# Swapping side chains on an antibody Fv against a PqqD family protein

The target is a PqqD family protein from Zetaproteobacteria: MSETFEIIVPEYPKRVDRLVCEELEEMGSYVYIHEDNGTTVTLNPTASAVFDMCDGEHRAEDMAGLIAETLGVEHAVALRDVNDVLAELSGFGFFQN

The starting binder is an antibody Fv: VH: EVQLQQSGPELVKPGASVKVSCKASGYTFTDFIIYWVKQNHGESLEWIAYISSYNDKAFYNQKFQGKATVTLDKSSSTAFMHLNSLTSEDSAVYYCARIDNYFFFWGQGTLVTVSA VL: QAVVTQESALTTSPGETVTLTCRSSTGAKSSIGFMNWVQEKPDHLFSGLIGVANFRAPGVPARFSGSLTGDKAVLTITGAQTEDEAIYFCALIYSGRLVFGGGTKLTVL

Computed backbone of the complex, before any changes:
């Protein structure tokens, strides 16, 4: 977790261009490597789907709506989880904007 | 059980517009996402757009921007897709589909035939 | 841009186990868990078969199962039956978009 006091999440987050993604089959998770700075995160499938939606065209609410309806969870829960994932990714420098 | 009932087939002239409806039933009330899909004569499927009832926001395949407009009427649980300026290339079967708790439920399809 | 590919056609016999394959190419690897399978029967009758995360849809016979390995989703029909003759599409949910494979025509002879 970054020590930045104000982790700023873009309103329409857009992933950096130079990413490598590998699946950890045994754990059902995904490892992302930022090729420019070497930073690595491991995301579960839901968090990975959030990151996939970070294409510069989705807000956190848009992502939460899709996650909530796809997985049958409450929107408020999905939104809280989306915001947590976005803050983590932003703090590790995974957004270009 | 979730069911999606689409409007009947359309036979129209080039340059006309059509509005396809998709009425959802079999659920109590929840926010939902409706996808619109085109099946070409070669049987390939293309995603057109989706619309979320959560905030009434639509997201489009770039190929269909300007061609398709999707909307919702929450009071009737009905989604609509408007196709404008039709050409013979728009002749296809159009589907609505809903994802709900892991599963896709499909409408029966609406045949649109554009003929001079 | 995600691309999903499938076998164009497969032939099997009643009672045989058959596997259908769906691969996601570049850009959609992380979303492979959101791959799902749809069956198209004659007259454009589409129904969900295997949902996201390999859940079998209600009412789908137990002979149908899904699995995921790397960049590949696999639909297995254990003990194929003549009514399983259909076209099988996989669909990937990627950034809210649906990316379809080209469909596999399964013939059961």
């Amino acid at each position: 977790m970054s020590e930045t006091f104000e982790i700023i999440v873009p309103e329409y987050p857009k992933r950096v261009d130079r990413l490598v993604c590998e699946e950890l089959e045994e754990m059902g998770s995904y490892v992302y490597i930022h090729e420019d700075n070497g930073t690595t995160v491991t995301l579960n499938p839901t968090a990975s789907a959030v990151f996939d939606m970070c294409d510069g065209e989705h807000r956190a609410e848009d992502m939460a709506g899709l996650i909530a309806e796809t997985l049958g969870v409450e929107h408020a829960v999905a939104l809280r989880d989306v915001n947590d994932v976005l803050a983590e990714l932003s703090g590790f420098g995974f957004f270009q904007n | 059980e979730v069911q999606l009932q689409q409007s009947g087939p359309e036979l129209v002239k080039p340059g006309a517009s059509v509005k396809v409806s998709c009425k959802a039933s079999g659920y109590t009330f929840t926010d939902f996402i409706i996808y619109w899909v085109k099946q070409n004569h070669g049987e390939s499927l293309e995603w057109i757009a989706y619309i979320s009832s959560y905030n009434d926001k639509a997201f489009y395949n770039q190929k269909f921007q300007g061609k398709a407009t999707v909307t919702l009427d929450k009071s009737s649980s009905t989604a609509f897709m408007h196709l404008n300026s039709l050409t013979s290339e728009d002749s296809a079967v159009y589907y609505c589909a809903r994802i709900d708790n892991y599963f896709f439920f499909w409408g029966q399809g609406t045949l649109v035939t554009v003929s001079a | 841009q995600a691309v999903v590919t499938q076998e164009s056609a497969l032939t099997t016999s009643p009672g045989e186990t058959v596997t259908l394959t769906c691969r996601s190419s570049t850009g959609a690897k992380s979303s492979i868990g959101f791959m799902n399978w749809v069956q198209e029967k004659p007259d454009h009758l589409f129904s969900g078969l295997i949902g996201v995360a390999n859940f079998r849809a209600p009412g789908v016979p137990a002979r149908f199962s899904g699995s995921l390995t790397g960049d590949k989703a696999v639909l297995t029909i254990t003990g194929a039956q003549t009514e399983d003759e259909a076209i099988y599409f996989c669909a990937l949910i990627y950034s809210g978009r649906l990316v379809f494979g080209g469909g596999t025509k399964l013939t059961v002879l």

The site is mostly helical, running from Pro45 to Met53 and from Glu61 to Leu71. A loop carrying Glu57, His58 and Arg59 lies between these stretches, and strand residues such as Tyr30 and Tyr32 add to the surface.

Binder residues are marked heavy or light and numbered sequentially along each chain, while unmarked residues belong to the target. Each variant is built on the template, the best design so far. All structures and binding effects here are computed rather than measured, and they may be mistaken.

## Heavy I33N

Under heavy I33N, predicted affinity drops sharply. In CDR-H1, heavy Ile33 rests against Leu66 and Glu69, whereas the variant has no reliable pose. A polar amide is probably a poor substitute for hydrocarbon beside a leucine.

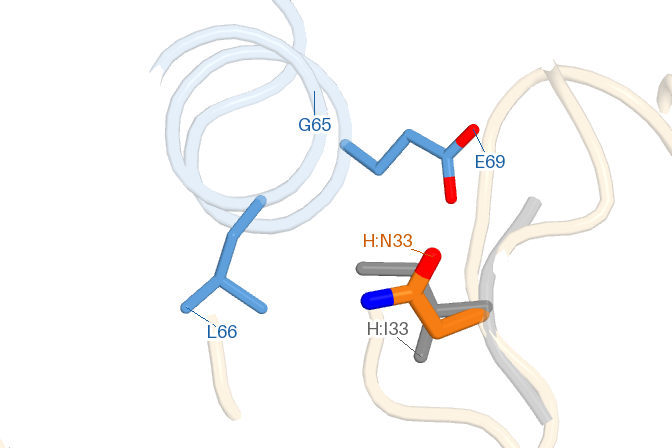
Heavy I33N overlaid on the template's pose near Gly65, Leu66 and Glu69, with the old side chain gray, the new one orange and target residues blue. Dashes in these pictures mark polar contacts in a single prediction; the text goes by what most predictions agree on, which may be fewer bonds.

## Light R97Q

The modelled outcome of light R97Q is a large loss of binding. Light Arg97, in CDR-L3, forms salt bridges with Asp55 and Glu57. Neutral glutamine cannot form them, which may be why no convincing complex emerges.

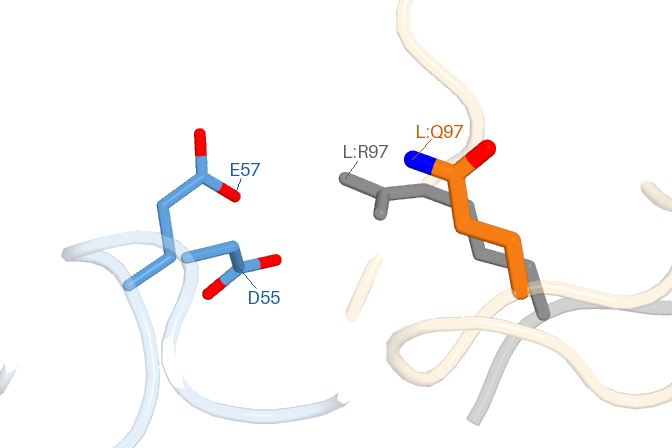
Light R97Q overlaid on the template's pose, beside Asp55 and Glu57.

## Light S30A

Relative to the template, light S30A makes the predicted interaction stronger. This CDR-L1 serine touches and hydrogen-bonds to Tyr32, with a backbone hydrogen bond to Ser48 as well. Alanine gives these up and settles against Tyr30, suggesting that contact with that ring is worth more. The variant becomes the template.

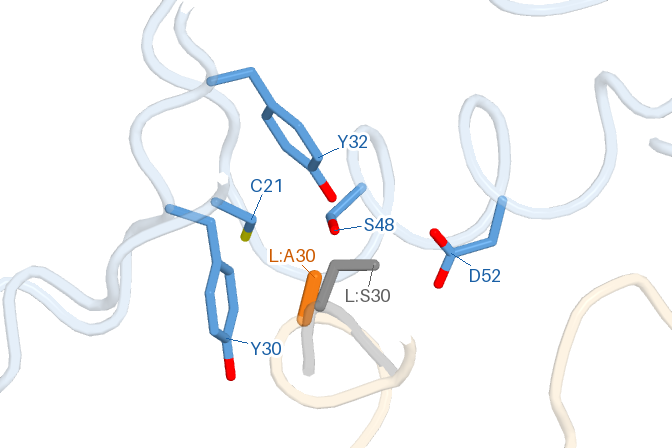
Light S30A among Cys21, Tyr30, Tyr32, Ser48 and Asp52.

## Heavy K57R

In terms of computed binding, heavy K57R is an improvement. Heavy Lys57, in CDR-H2, makes a salt bridge with Asp62 despite the like-charged Arg59 nearby. Arginine keeps both relationships, lies against Asp62 and adds a hydrogen bond to the Glu57 backbone. Its broad guanidinium group seems to serve two partners at once, and the swap is kept.

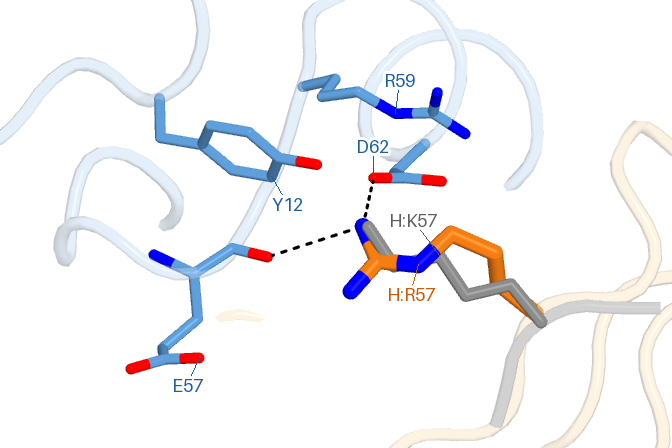
Heavy K57R with Tyr12, Glu57, Arg59 and Asp62.

## Light G96N

The binder bearing light G96N is expected to stick far worse than the template. Light Gly96, in CDR-L3, only grazes Met53 and Leu66, and the variant cannot be placed with confidence. There may be no room for a side chain, or the loop may need glycine's flexibility.

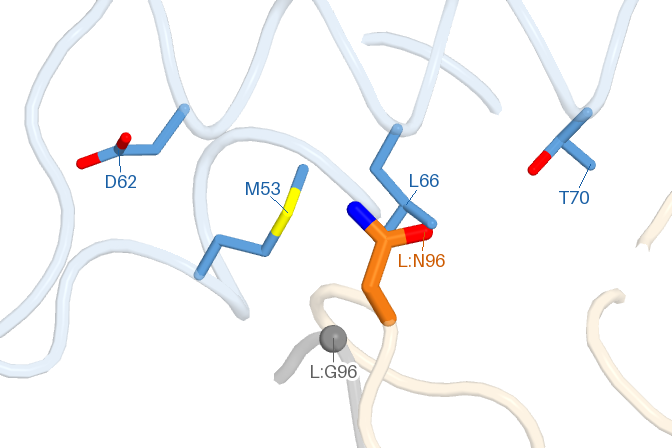
Light G96N overlaid on the template's pose, near Met53, Asp62, Leu66 and Thr70.

## Heavy N55K

Under heavy N55K, modelled affinity falls steeply. Heavy Asn55, in CDR-H2, hydrogen-bonds to Asp62. Lysine might seem a natural partner for that acid, yet the variant finds no dependable pose. The geometry of the short amide may matter more than charge.

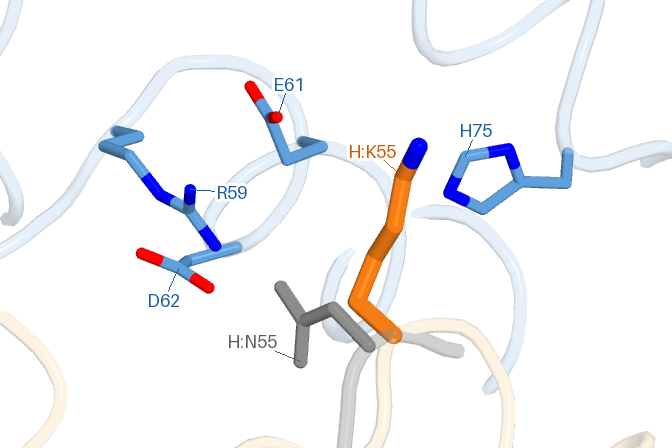
Heavy N55K overlaid on the template's pose, with Arg59, Glu61, Asp62 and His75.

## Heavy D100K

The predicted outcome of heavy D100K is a gain in binding. Heavy Asp100, in CDR-H3, puts a negative charge close to Glu69, while lysine lies against that glutamate. Relief from repulsion is the likely benefit.

Other contacts shift too. Heavy Ile33 and heavy Asn101 gain backbone hydrogen bonds to Glu69 and Thr70 respectively, while heavy Ile99 and light Val52 lose their packing against Thr70. This is the new template.

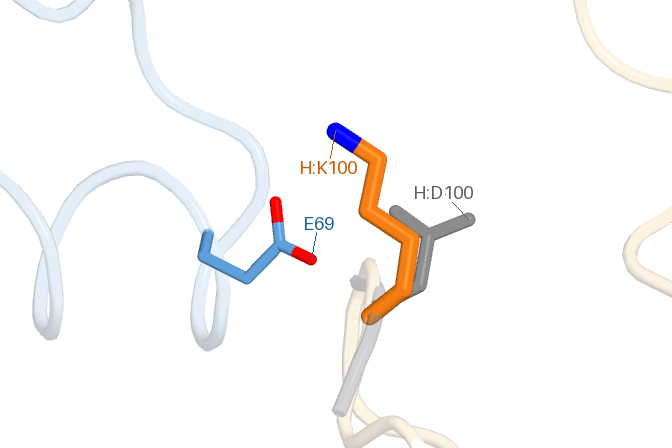
Heavy D100K next to Glu69.

## Heavy R57L/I99Y and light A28L

Together, heavy R57L/I99Y and light A28L make the computed interaction much weaker, with no trustworthy pose. Leucine cannot reproduce the bonds from heavy Arg57 to Asp62 and the Glu57 backbone. The other swaps add bulk where contact was faint: heavy Ile99 (CDR-H3) by Glu69 and Thr70, and light Ala28 (CDR-L1) by Glu23 and Tyr30. Any of the three could be responsible.

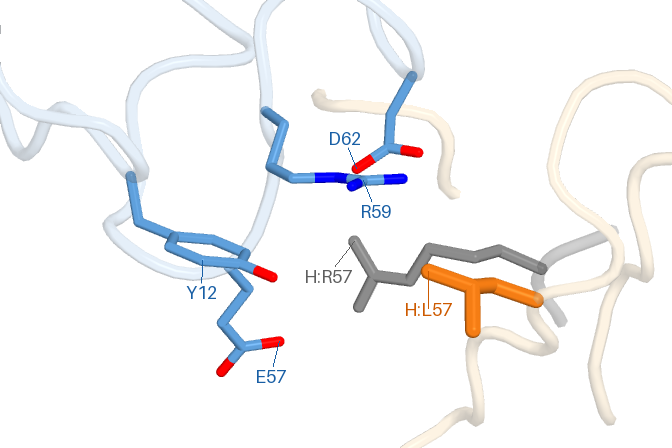
Heavy R57L with Tyr12, Glu57, Arg59 and Asp62.

## Heavy N101S and light A30H/S95G

For predicted binding, heavy N101S with light A30H/S95G is a step forward. Light His30 keeps alanine's contact with Tyr30, though not its backbone hydrogen bond there. It also reaches Cys21, Ser48 and Asp52, hydrogen-bonding to the last. In CDR-H3, heavy Ser101 retains the backbone bond to Glu69 but drops the one to Thr70. In CDR-L3, light Gly95 gives up serine's hydrogen bond to the Asp52 backbone.

Elsewhere, heavy Tyr35 replaces heavy Tyr50 against Leu66, and heavy Ile99 returns to Thr70. The histidine's wider reach is a plausible cause, but the effects cannot be separated. All three swaps carry forward.

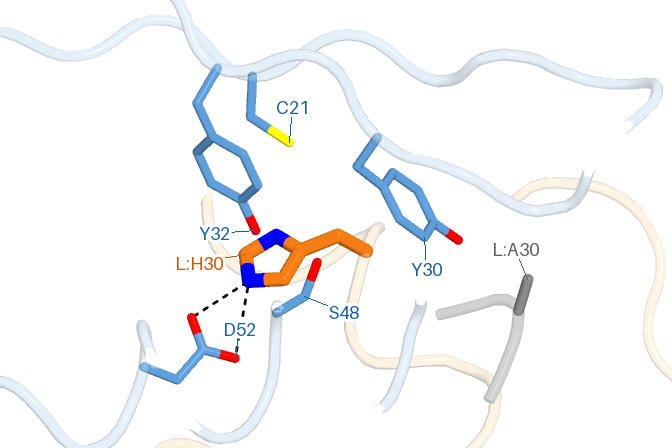
Light A30H, with the old binder overlaid on the new pose, among Cys21, Tyr30, Tyr32, Ser48 and Asp52.

## Heavy F59N

With heavy F59N, the binder is predicted to hold the target far less well. The CDR-H2 phenylalanine lies against His58 and Asp62, but the smaller asparagine just brushes Glu57 and His58. Heavy Tyr35 also leaves Leu66, and light His30 leaves Asp52. Heavy Arg57 finds a hydrogen bond to Tyr12, yet the ring seems to be needed to seat the wider interface.

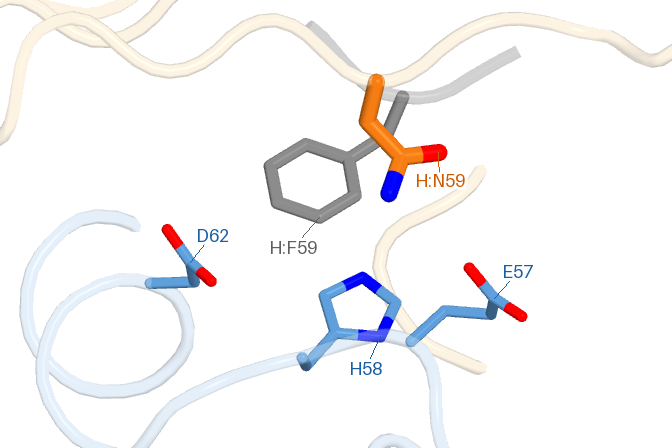
Heavy F59N beside Glu57, His58 and Asp62.

## Heavy I33Q/N55Y and light Y94K

Under heavy I33Q/N55Y and light Y94K, expected affinity goes far down. Heavy Gln33 still touches Glu69 but loses Leu66, and heavy Tyr55 trades the Asp62 hydrogen bond for contact with Glu61 and Gly65. In CDR-L3, light Lys94 keeps tyrosine's contact with Asp52 and adds a salt bridge.

Heavy Tyr35 also loses Leu66, and heavy Tyr54 loses its hydrogen bond to Glu69. The new salt bridge does not rescue the combination, though no single swap can be blamed.

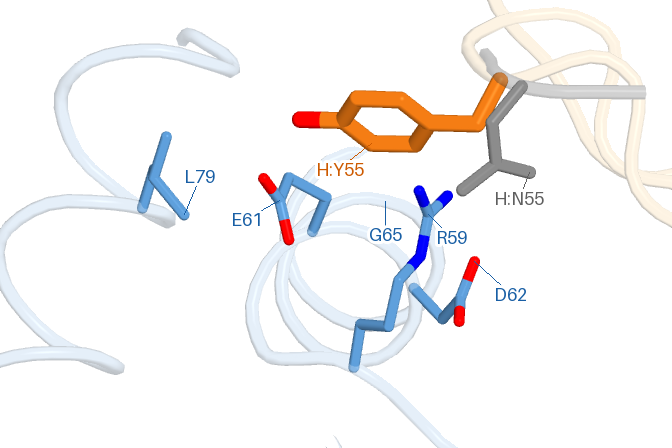
Heavy N55Y with Arg59, Glu61, Asp62, Gly65 and Leu79.

## Heavy I33K

The computed result of heavy I33K is a major loss of binding. Isoleucine's fit against Leu66 and Glu69 gives way to an uncertain pose. Lysine could in principle pair with Glu69, but a charge is probably costly so near Leu66.

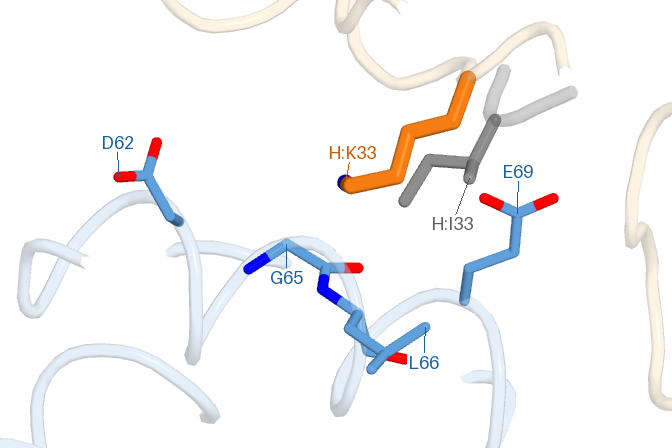
Heavy I33K near Asp62, Gly65, Leu66 and Glu69.

## Heavy Y50W

Compared with the template, heavy Y50W greatly weakens the modelled interaction. Heavy Tyr50, in CDR-H2, hydrogen-bonds to His58. Tryptophan loses that bond and leans on Leu66, while heavy Tyr35 loses its own contact there. The bigger ring appears to sacrifice a polar link for packing that was already supplied.

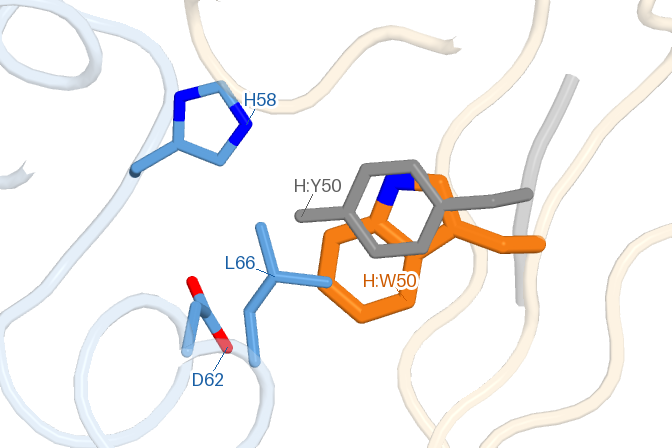
Heavy Y50W with His58, Asp62 and Leu66.

## Heavy I33R

In predicted binding, heavy I33R is a long step backward. No credible pose replaces isoleucine's contacts with Leu66 and Glu69. As with asparagine and lysine, the likely problem is a polar group in a spot that suits a compact hydrophobic one.

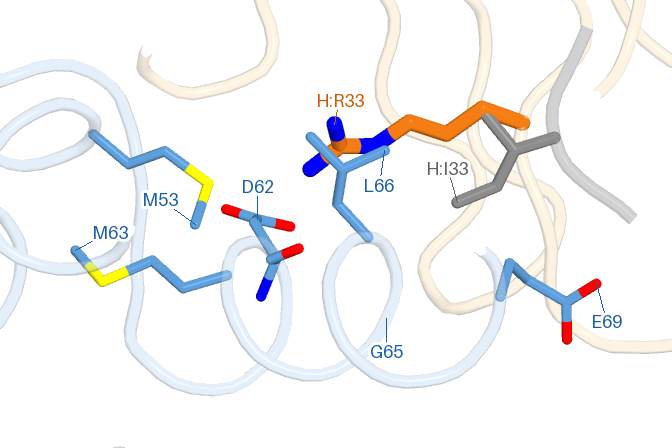
Heavy I33R overlaid on the template's pose, among Met53, Asp62, Met63, Gly65, Leu66 and Glu69.

## Light I32V

The binder bearing light I32V is expected to stick about as well as the template. By now light Ile32, in CDR-L1, only skims Tyr30, and valine makes no consistent target contact. There seems to be little to lose here, and the template stays unchanged.

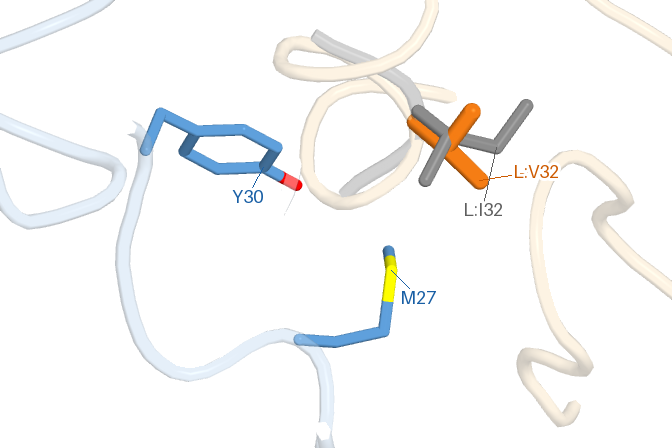
Light I32V near Met27 and Tyr30.

## The best design

The best design carries heavy K57R/D100K/N101S and light S30H/S95G: VH: EVQLQQSGPELVKPGASVKVSCKASGYTFTDFIIYWVKQNHGESLEWIAYISSYNDRAFYNQKFQGKATVTLDKSSSTAFMHLNSLTSEDSAVYYCARIKSYFFFWGQGTLVTVSA VL: QAVVTQESALTTSPGETVTLTCRSSTGAKHSIGFMNWVQEKPDHLFSGLIGVANFRAPGVPARFSGSLTGDKAVLTITGAQTEDEAIYFCALIYGGRLVFGGGTKLTVL

It is predicted to bind far better than the starting Fv, and its interface is modelled with confidence.

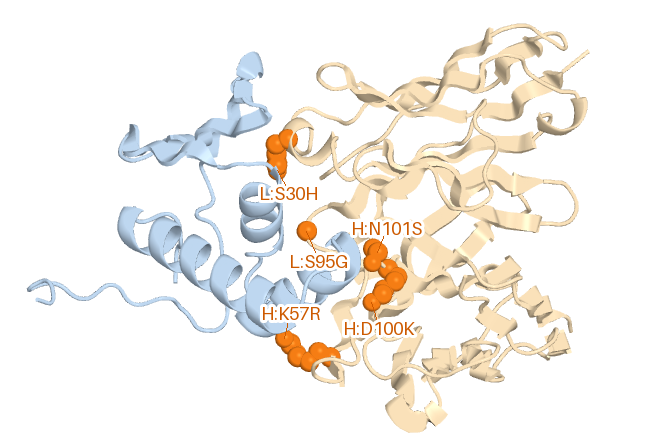
The final complex, with the target pale blue, the binder pale orange and side chains that differ from the start as orange spheres.

## What this target wants

The predictions favor hydrophobic cover for Leu66, provided by heavy Ile33 and heavy Tyr35. Near His58 and Asp62, they favor the ring of heavy Phe59 and the hydrogen bonds of heavy Tyr50 and heavy Asn55.

They also favor positive charge at particular positions: arginine at heavy 57 for Asp62, arginine at light 97, which starts out paired with Asp55 and Glu57, and lysine at heavy 100. In the final model, that lysine and heavy Arg98 both form salt bridges with Glu69, while heavy Ser101 and heavy Tyr102 bond backbone to backbone with Glu69 and Thr70.

At light 30, alanine beats serine in the models, and the best design has a histidine spanning Tyr30 and Asp52, although it was never tried alone. Light 32 tolerates a small trim.

The predictions argue against polar or charged side chains at heavy 33, lysine at heavy 55, tryptophan at heavy 50, an acid at heavy 100, and asparagine in place of heavy Phe59 or light Gly96. Although the site is rich in acids, added positive charge is favored only where the side chain also suits its neighbors.